# Side-chain changes in a minibinder against a Filifactor alocis protein

The target was the DUF3783 domain-containing protein of Filifactor alocis, possibly just one domain of it.

Target sequence: MKKILLNGIDGIREDEIISTLKYFNLDQYASKITSSDLNQKVGYCLGIDGYVKENHNFSQDVSKIEFVFLAGLDRESVMNIINYMREHDIKRPIFSMITPTNIDWILGNLIEDVYEEHLMMTQGGESGK

Starting binder sequence: MLEELIEDLAEAVREARRYLYENLGDSPSDFEEAEYRIEEAKEKAEIIKSEELDDRHFRQVIYLISELLDIIDEFKRRQ

Predicted starting complex, target first:
Amino acid sequence: MKKILLNGIDGIREDEIISTLKYFNLDQYASKITSSDLNQKVGYCLGIDGYVKENHNFSQDVSKIEFVFLAGLDRESVMNIINYMREHDIKRPIFSMITPTNIDWILGNLIEDVYEEHLMMTQGGESGK
Amino acid sequence: MLEELIEDLAEAVREARRYLYENLGDSPSDFEEAEYRIEEAKEKAEIIKSEELDDRHFRQVIYLISELLDIIDEFKRRQ
């Protein structure tokens, strides 16, 4: 149903993100991605029927990528979360929503792909950011 | 078509940021250019809001709109 998966969010950042989710009554749906989750399809990590544990070889280090995966939230709710963060000077992580396509991705590969796209969008006039 | 609109929004946001943060000095023309690029970005964002977005496009748009709102806030602070 509703699920929020957190990657690369620890310490003060965890406090900020969880407080944001709590403001919207969403913190109960949040959980941290484990290293084993990175080797599974998104659908398995979400507990969706028909997804079984698989054996994949994701080995890249994504521990520093602040990534928040959202399932079962409407877009207005996602926009409200982002606006709250902006108004409170909370740095926004990279957000991604479930789709019929990305549900079948290996979670680690999805995080990498989204991060690379984010870098491409943000570096169109400044080297290194 | 939609990808083109998102690319146009991204460029407008980058240009607004450039004129506001990197070029803005004592020159009124840089401030006017930042304002123009902000309005351009707002127009593109409104067009995109009327589109049906998949997750990849929604992710891109949500980021760009967040950046645009930060730029608008800074522009207002500097007036």

All structures and effects on binding described here were predicted by computer, and none was measured.

1. The L53F substitution was predicted to reduce affinity for the target. In the starting binder, which served as the first working design, L53 lay in the loop before helix 3 and formed a backbone hydrogen bond with target R75. With phenylalanine, the complex could not be modelled reliably. Since either residue could supply that backbone bond, the larger ring may have disturbed the loop presenting it.

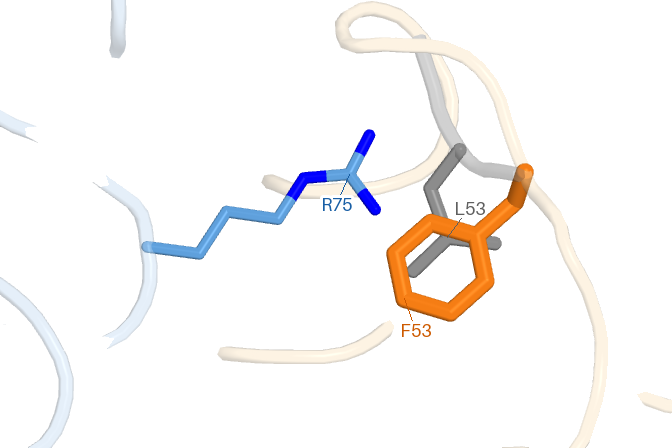
The L53F change near target R75, with the old side chain in gray, the new one in orange and target residues in blue. The close-ups each come from a single predicted structure, whose polar contacts are dashed; the text counts only contacts that most of the models share.

2. Given E22Y, the model expected diminished binding. E22, in binder helix 1, had no persistent contact with the target, yet exchanging its carboxylate for an aromatic ring left the binder's placement uncertain. The contacts did not explain this result, and glutamate was retained.

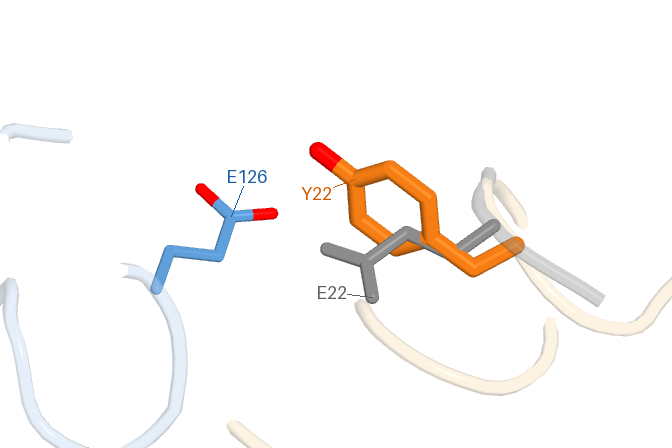
The E22Y variant laid onto the working design's pose, with target E126.

3. In the Q60K candidate, predicted binding was about as strong as in the working design. Q60, in binder helix 3, had lain against target E117 and M121 and hydrogen-bonded to E117. Lysine kept only the M121 contact, forming no salt bridge despite its positive charge. Binder R59 and Y63 also lost contact with target F95 and H118, respectively. The glutamine's hydrogen bond appeared dispensable, but the change offered no advantage and was not kept.

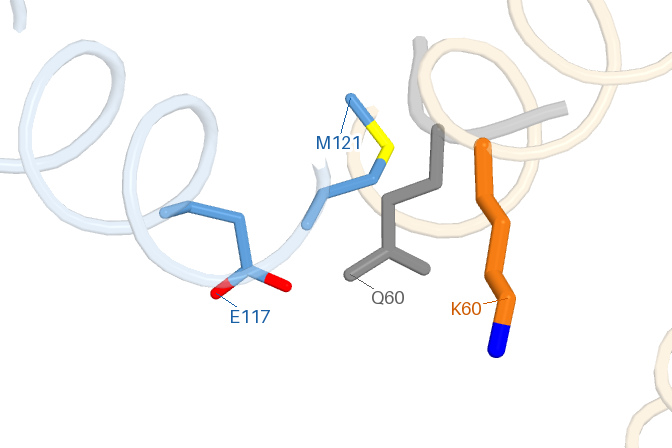
The Q60K change with target E117 and M121.

4. The R56Q substitution lowered the predicted affinity. R56, near the start of binder helix 3, had rested against target E117 and formed a salt bridge with it. Neutral glutamine gave no dependable model of the complex, so this candidate could not show whether charge, length or some other property mattered.

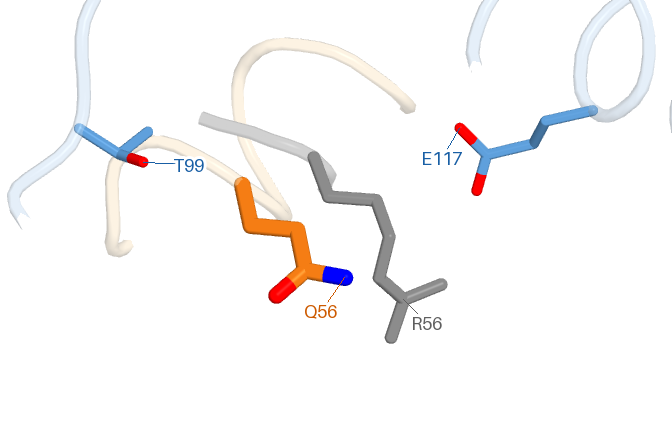
The R56Q change with target T99 and E117.

5. With F58L, binding was expected to decline. The ring of F58, in binder helix 3, had nestled against target V78, M97 and R75. Leucine preserved the hydrophobic character, but the binder no longer docked convincingly. A smaller side chain probably filled this site less completely.

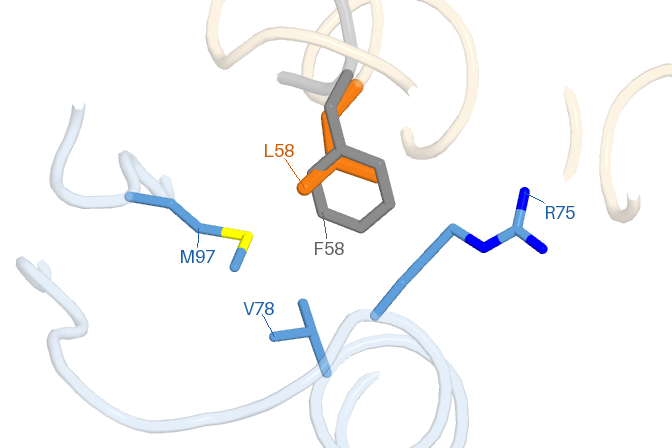
The F58L change among target R75, V78 and M97.

6. The F58I candidate was also modelled as binding more weakly than the working design. Isoleucine gave no trustworthy arrangement to replace the ring's contacts with target R75, V78 and M97. Two differently branched aliphatic residues had thus fared alike, suggesting that the site favored the size or flat face of phenylalanine, which was retained.

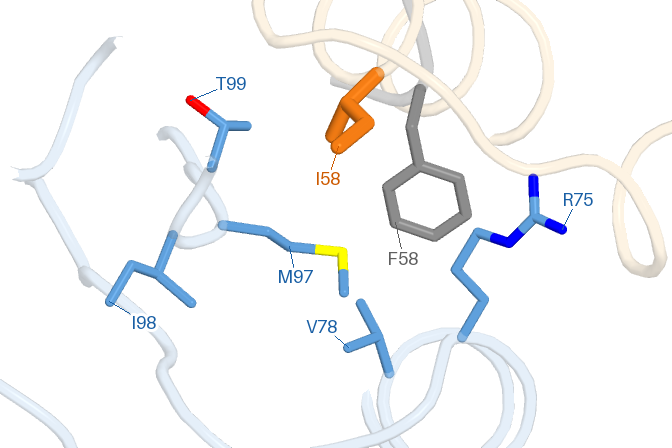
The F58I change with target R75, V78, M97, I98 and T99.

7. The L69I substitution reduced the computed affinity. L69, farther along binder helix 3, had leaned on target R86 and hydrogen-bonded to it through the backbone. With isoleucine, the binding mode became uncertain. The two residues are isomers, but isoleucine branches closer to the backbone, which may have suited the helix or the approach of R86 less well.

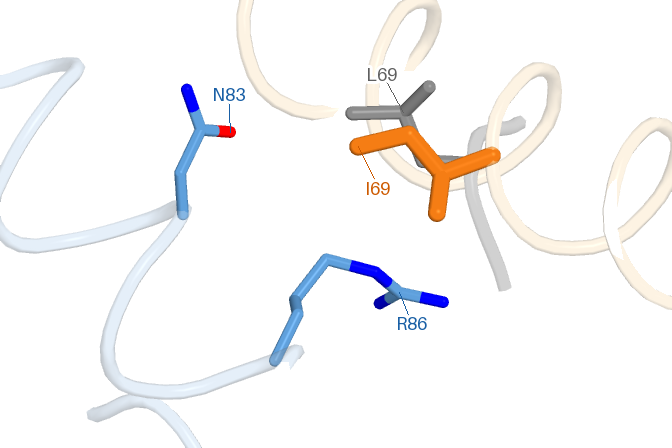
The L69I change with target N83 and R86.

8. Given I62F, the model anticipated poorer binding. I62, a turn beyond F58 in binder helix 3, had made hydrophobic contacts with target M79 and I82. Phenylalanine yielded no well-defined complex. Although equally nonpolar, its rigid ring may have been too bulky for the space between the helix and the target.

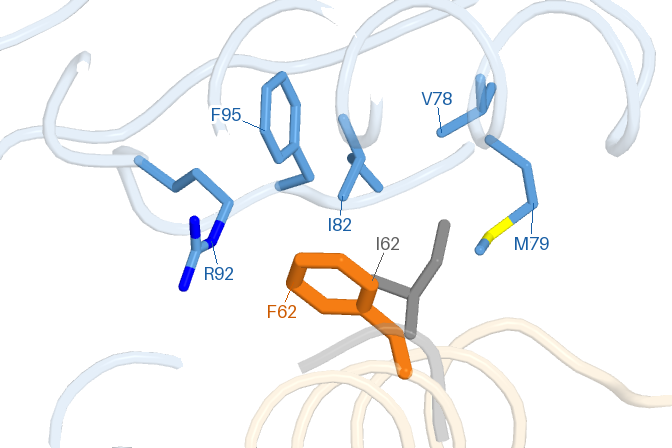
The I62F change with target V78, M79, I82, R92 and F95.

9. In the E67Q candidate, predicted binding roughly matched that of the working design. E67, in binder helix 3, had only grazed target R92, and glutamine made no lasting contact. Binder D55, R59 and Y63 lost contacts with target T99, S96 and H118, respectively, at no evident cost. The charge at this peripheral position seemed to contribute little, and the change was not adopted.

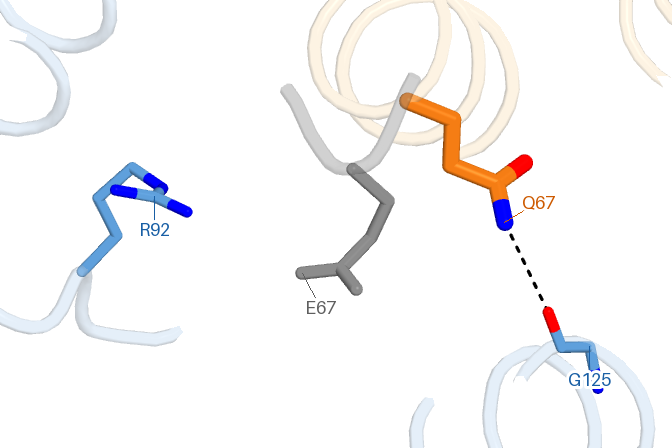
The E67Q change with target R92 and G125.

10. The D73L substitution was predicted to weaken affinity. D73, toward the end of binder helix 3, had formed a salt bridge with target R86. Leucine could not pair with that charge, and the model found no secure placement for the binder. Unlike E67, this carboxylate had a definite partner, which plausibly explained the cost of removing it.

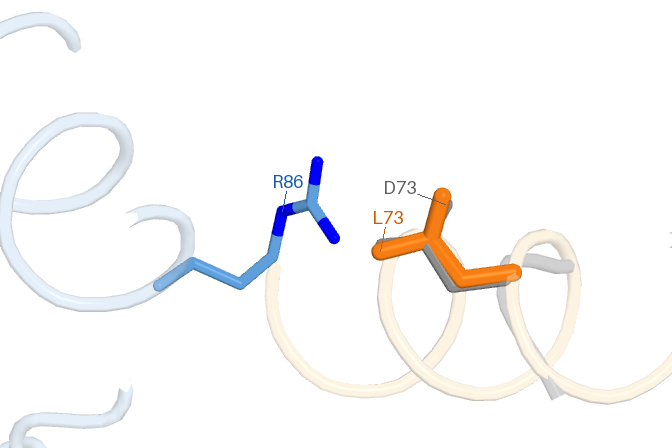
The D73L variant laid onto the working design's pose, with target R86.

11. With I62Y, the expected binding was diminished. Tyrosine replaced the isoleucine lying against target M79 and I82 and, like phenylalanine, left the complex unresolved. Their shared bulk was the likely difficulty, and tyrosine also brought a hydroxyl to a nonpolar patch.

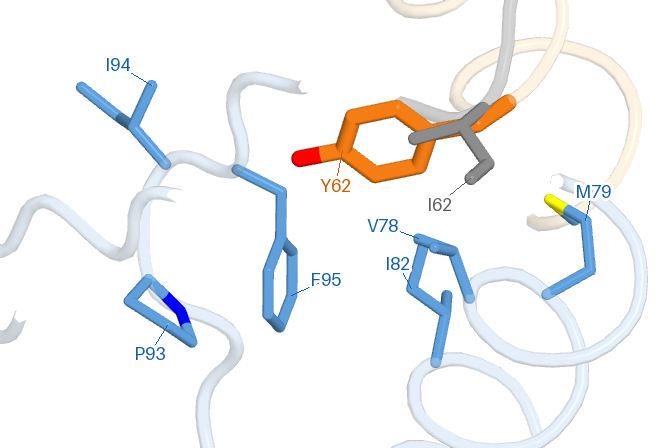
The I62Y change with target V78, M79, I82, P93, I94 and F95.

12. The R56I candidate was predicted to bind less tightly than the working design. Isoleucine could not reproduce the arginine's salt bridge with target E117, and no reliable complex emerged. Neither a polar nor a hydrophobic neutral residue had served here, although that did not establish that the salt bridge itself was needed.

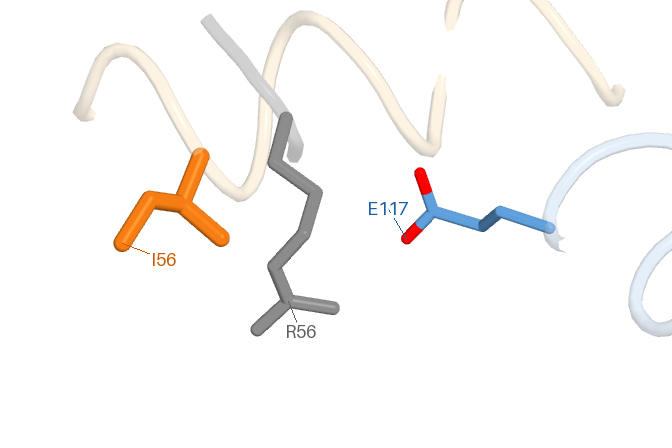
The R56I change with target E117.

13. The S66L substitution was essentially neutral with respect to predicted affinity. S66, in binder helix 3, had hydrogen-bonded to target R92, whereas leucine lay against both R92 and I82. Binder I65 gained a contact with target M79, while binder D55 lost target T99 and binder R59 lost target F95 and S96. New nonpolar contact apparently offset these losses, and serine stayed in the working design.

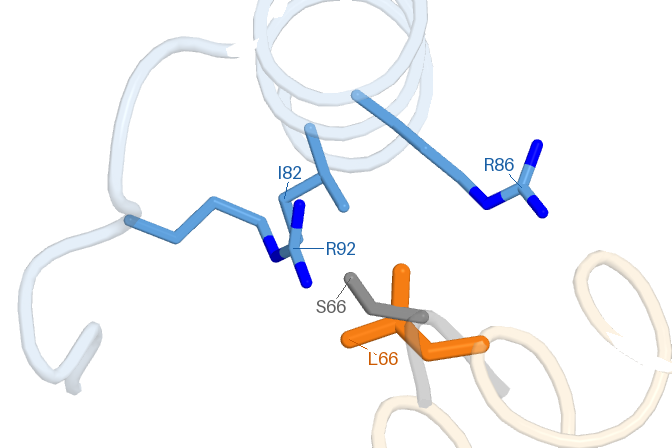
The S66L change with target I82, R86 and R92.

14. Given D54A, the model expected binding to fall. D54, in the binder loop before helix 3, had only brushed target R75, yet alanine left the docking in doubt. So marginal a contact explained little. Aspartate often caps the start of a helix, and losing that role, or its charge near R75, may have mattered.

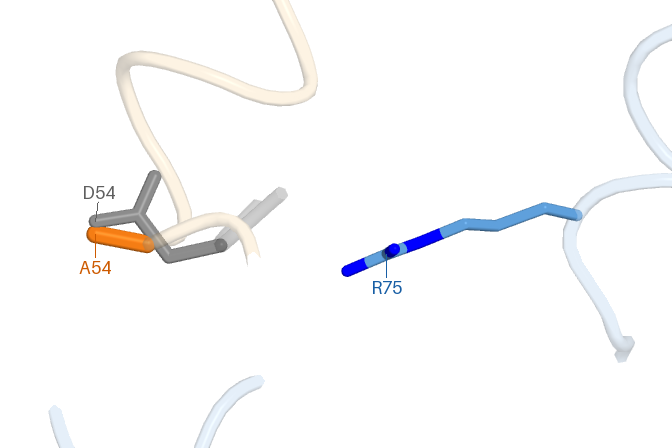
The D54A change with target R75.

15. In the R56D candidate, predicted binding was much stronger than in the working design. Aspartate gave up the arginine's salt bridge with target E117 and made only glancing contact with target T99. Binder helix 1 became more engaged, with R14 reaching target M121 and Q123, and R17 hydrogen-bonding to Q123. Meanwhile, binder D55 lost target M97, and binder R59 lost target F95 and V114. Because glutamine and isoleucine had both fared worse, removing arginine could not alone explain the gain. A short acidic side chain may have stabilized the first turn of helix 3 or allowed the binder to settle differently. R56D was carried into the working design.

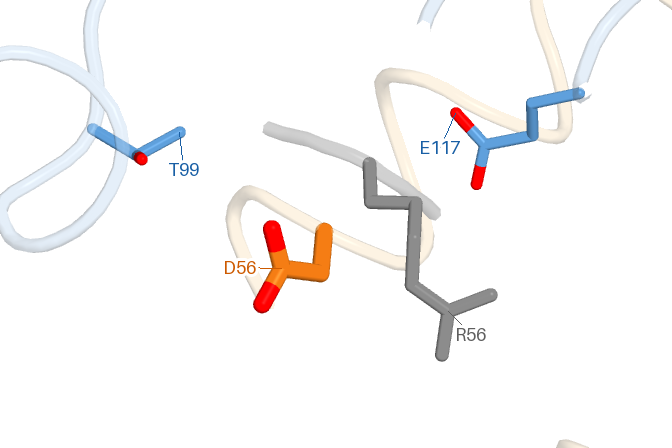
The R56D change with target T99 and E117.

16. The R59F substitution sharply reduced predicted affinity relative to the new working design. R59, in binder helix 3, had touched target S96 and formed a salt bridge with E117. Phenylalanine instead contacted target L70, V78, F95, S96 and M97, and the binder shifted. Binder D55, I62 and Y63 gained contacts, but binder F58 left target M97 and binder R17 left target Q123. The broader hydrophobic contact apparently could not compensate for the lost charge pair and altered seating.

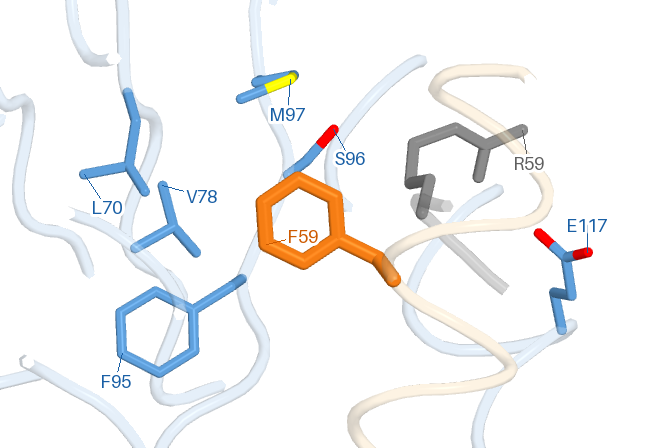
The R59F change with target L70, V78, F95, S96, M97 and E117.

17. With R59Y, the model expected greatly diminished binding. Tyrosine lay against target F95 and hydrogen-bonded to its backbone, but the salt bridge with target E117 was gone and the binder again moved. Binder I62, S66 and D70 gained interactions with target M79, R92 and R86, respectively, while binder R14 lost its hydrogen bond to target M121 and its contacts with T122 and Q123. Both aromatic changes had loosened helix 1's hold, suggesting that R59 helped orient the whole binder. Arginine was retained.

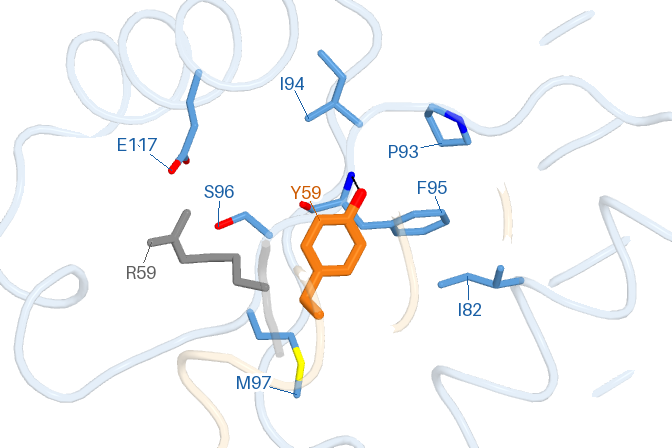
The R59Y change with target I82, P93, I94, F95, S96, M97 and E117.

18. In the I62Y candidate, now built on the design carrying R56D, predicted binding was far weaker than in the working design. Isoleucine had contacted target I82, and tyrosine once more produced no credible complex. The preference for a compact side chain here seemed to persist in the new background.

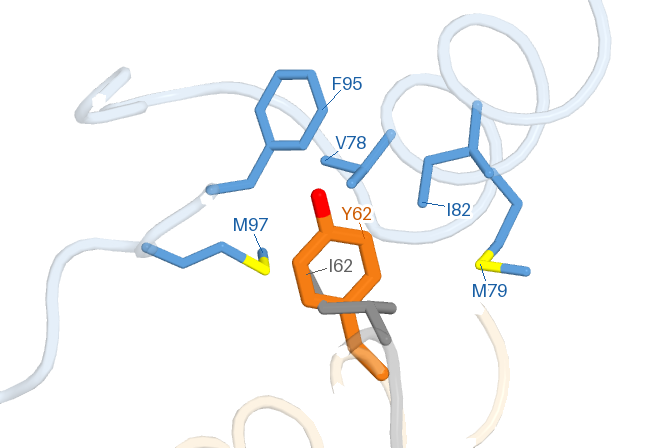
The I62Y change in the R56D background, with target V78, M79, I82, F95 and M97.

19. The R17Y substitution enhanced predicted affinity. R17, in binder helix 1, had touched and hydrogen-bonded to target Q123, whereas tyrosine lay against target T122 and G125. Glycine leaves its backbone exposed, which may have offered the flat ring a suitable surface. Binder V13 gained a contact with target M121, binder D55 recovered target M97, and binder D56 formed a hydrogen bond with target T99. Binder R14 lost its hydrogen bond to the backbone of target M121 and its contacts with T122 and Q123. The gain could therefore have reflected adjustments across the interface as well as the ring itself. R17Y was kept.

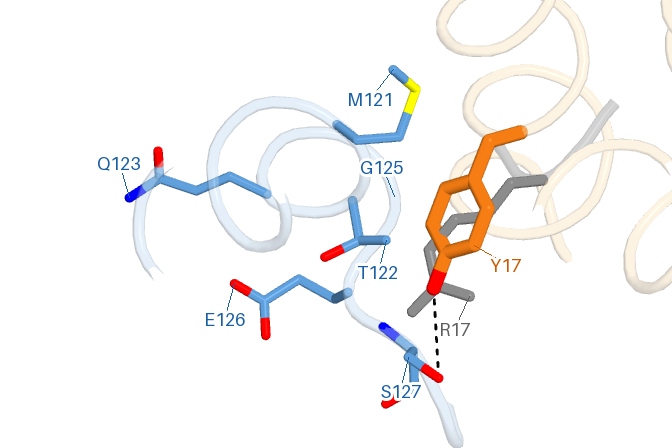
The R17Y change with target M121, T122, Q123, G125, E126 and S127.

The best design overall combined R56D and R17Y. Its interface was modelled with confidence, and its predicted binding was far stronger than that of the starting binder.

Final binder sequence: MLEELIEDLAEAVREAYRYLYENLGDSPSDFEEAEYRIEEAKEKAEIIKSEELDDDHFRQVIYLISELLDIIDEFKRRQ

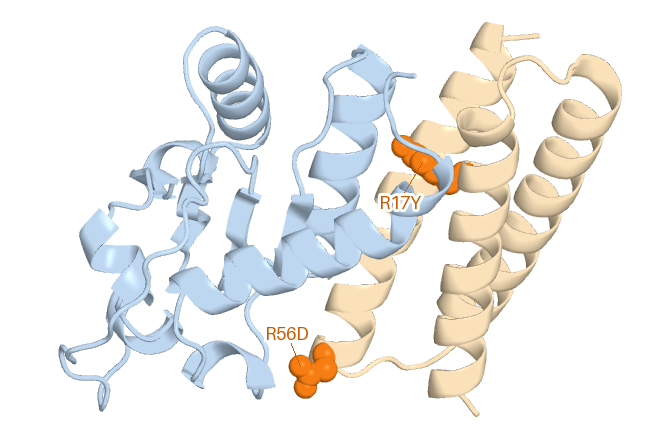
The final complex, with the target in pale blue, the binder in pale orange and the side chains that differ from the start as orange spheres.

The predictions favored an interface carried by binder helix 3, with a closely fitted hydrophobic center. Position 58 suited phenylalanine, which in the final design lay against target R75, V78, M79 and M97. Position 62 suited the more compact isoleucine, against target V78 and M97. Binder Y63 contacted target I94, E117, H118 and M121, although no alternative was tested there.

Around this center, the predictions favored complementary charges: arginine at binder position 59 for target E117, and aspartate at 73 for target R86, with leucine at 69 alongside. Binder D55 and D70, also untested, paired with target R75 and R92, respectively. At position 56, aspartate was the best of the residues tried, ultimately hydrogen-bonding to target T99 and T101. The preceding loop did best with L53 and D54, both forming backbone hydrogen bonds with target R75. Binder helix 1 supplied a second contact surface along target M120 to G125, where tyrosine was preferred to arginine at position 17.

The predictions argued against smaller aliphatic residues at binder position 58, aromatic rings at 59 or 62, glutamine or isoleucine at 56, and leucine at 73. They also disfavored L53F, D54A, L69I and E22Y, while positions 60, 66 and 67 each tolerated the one change tried. Throughout, the model favored side chains that matched their site in shape and charge, and extra hydrophobic contact alone did not assure better predicted binding.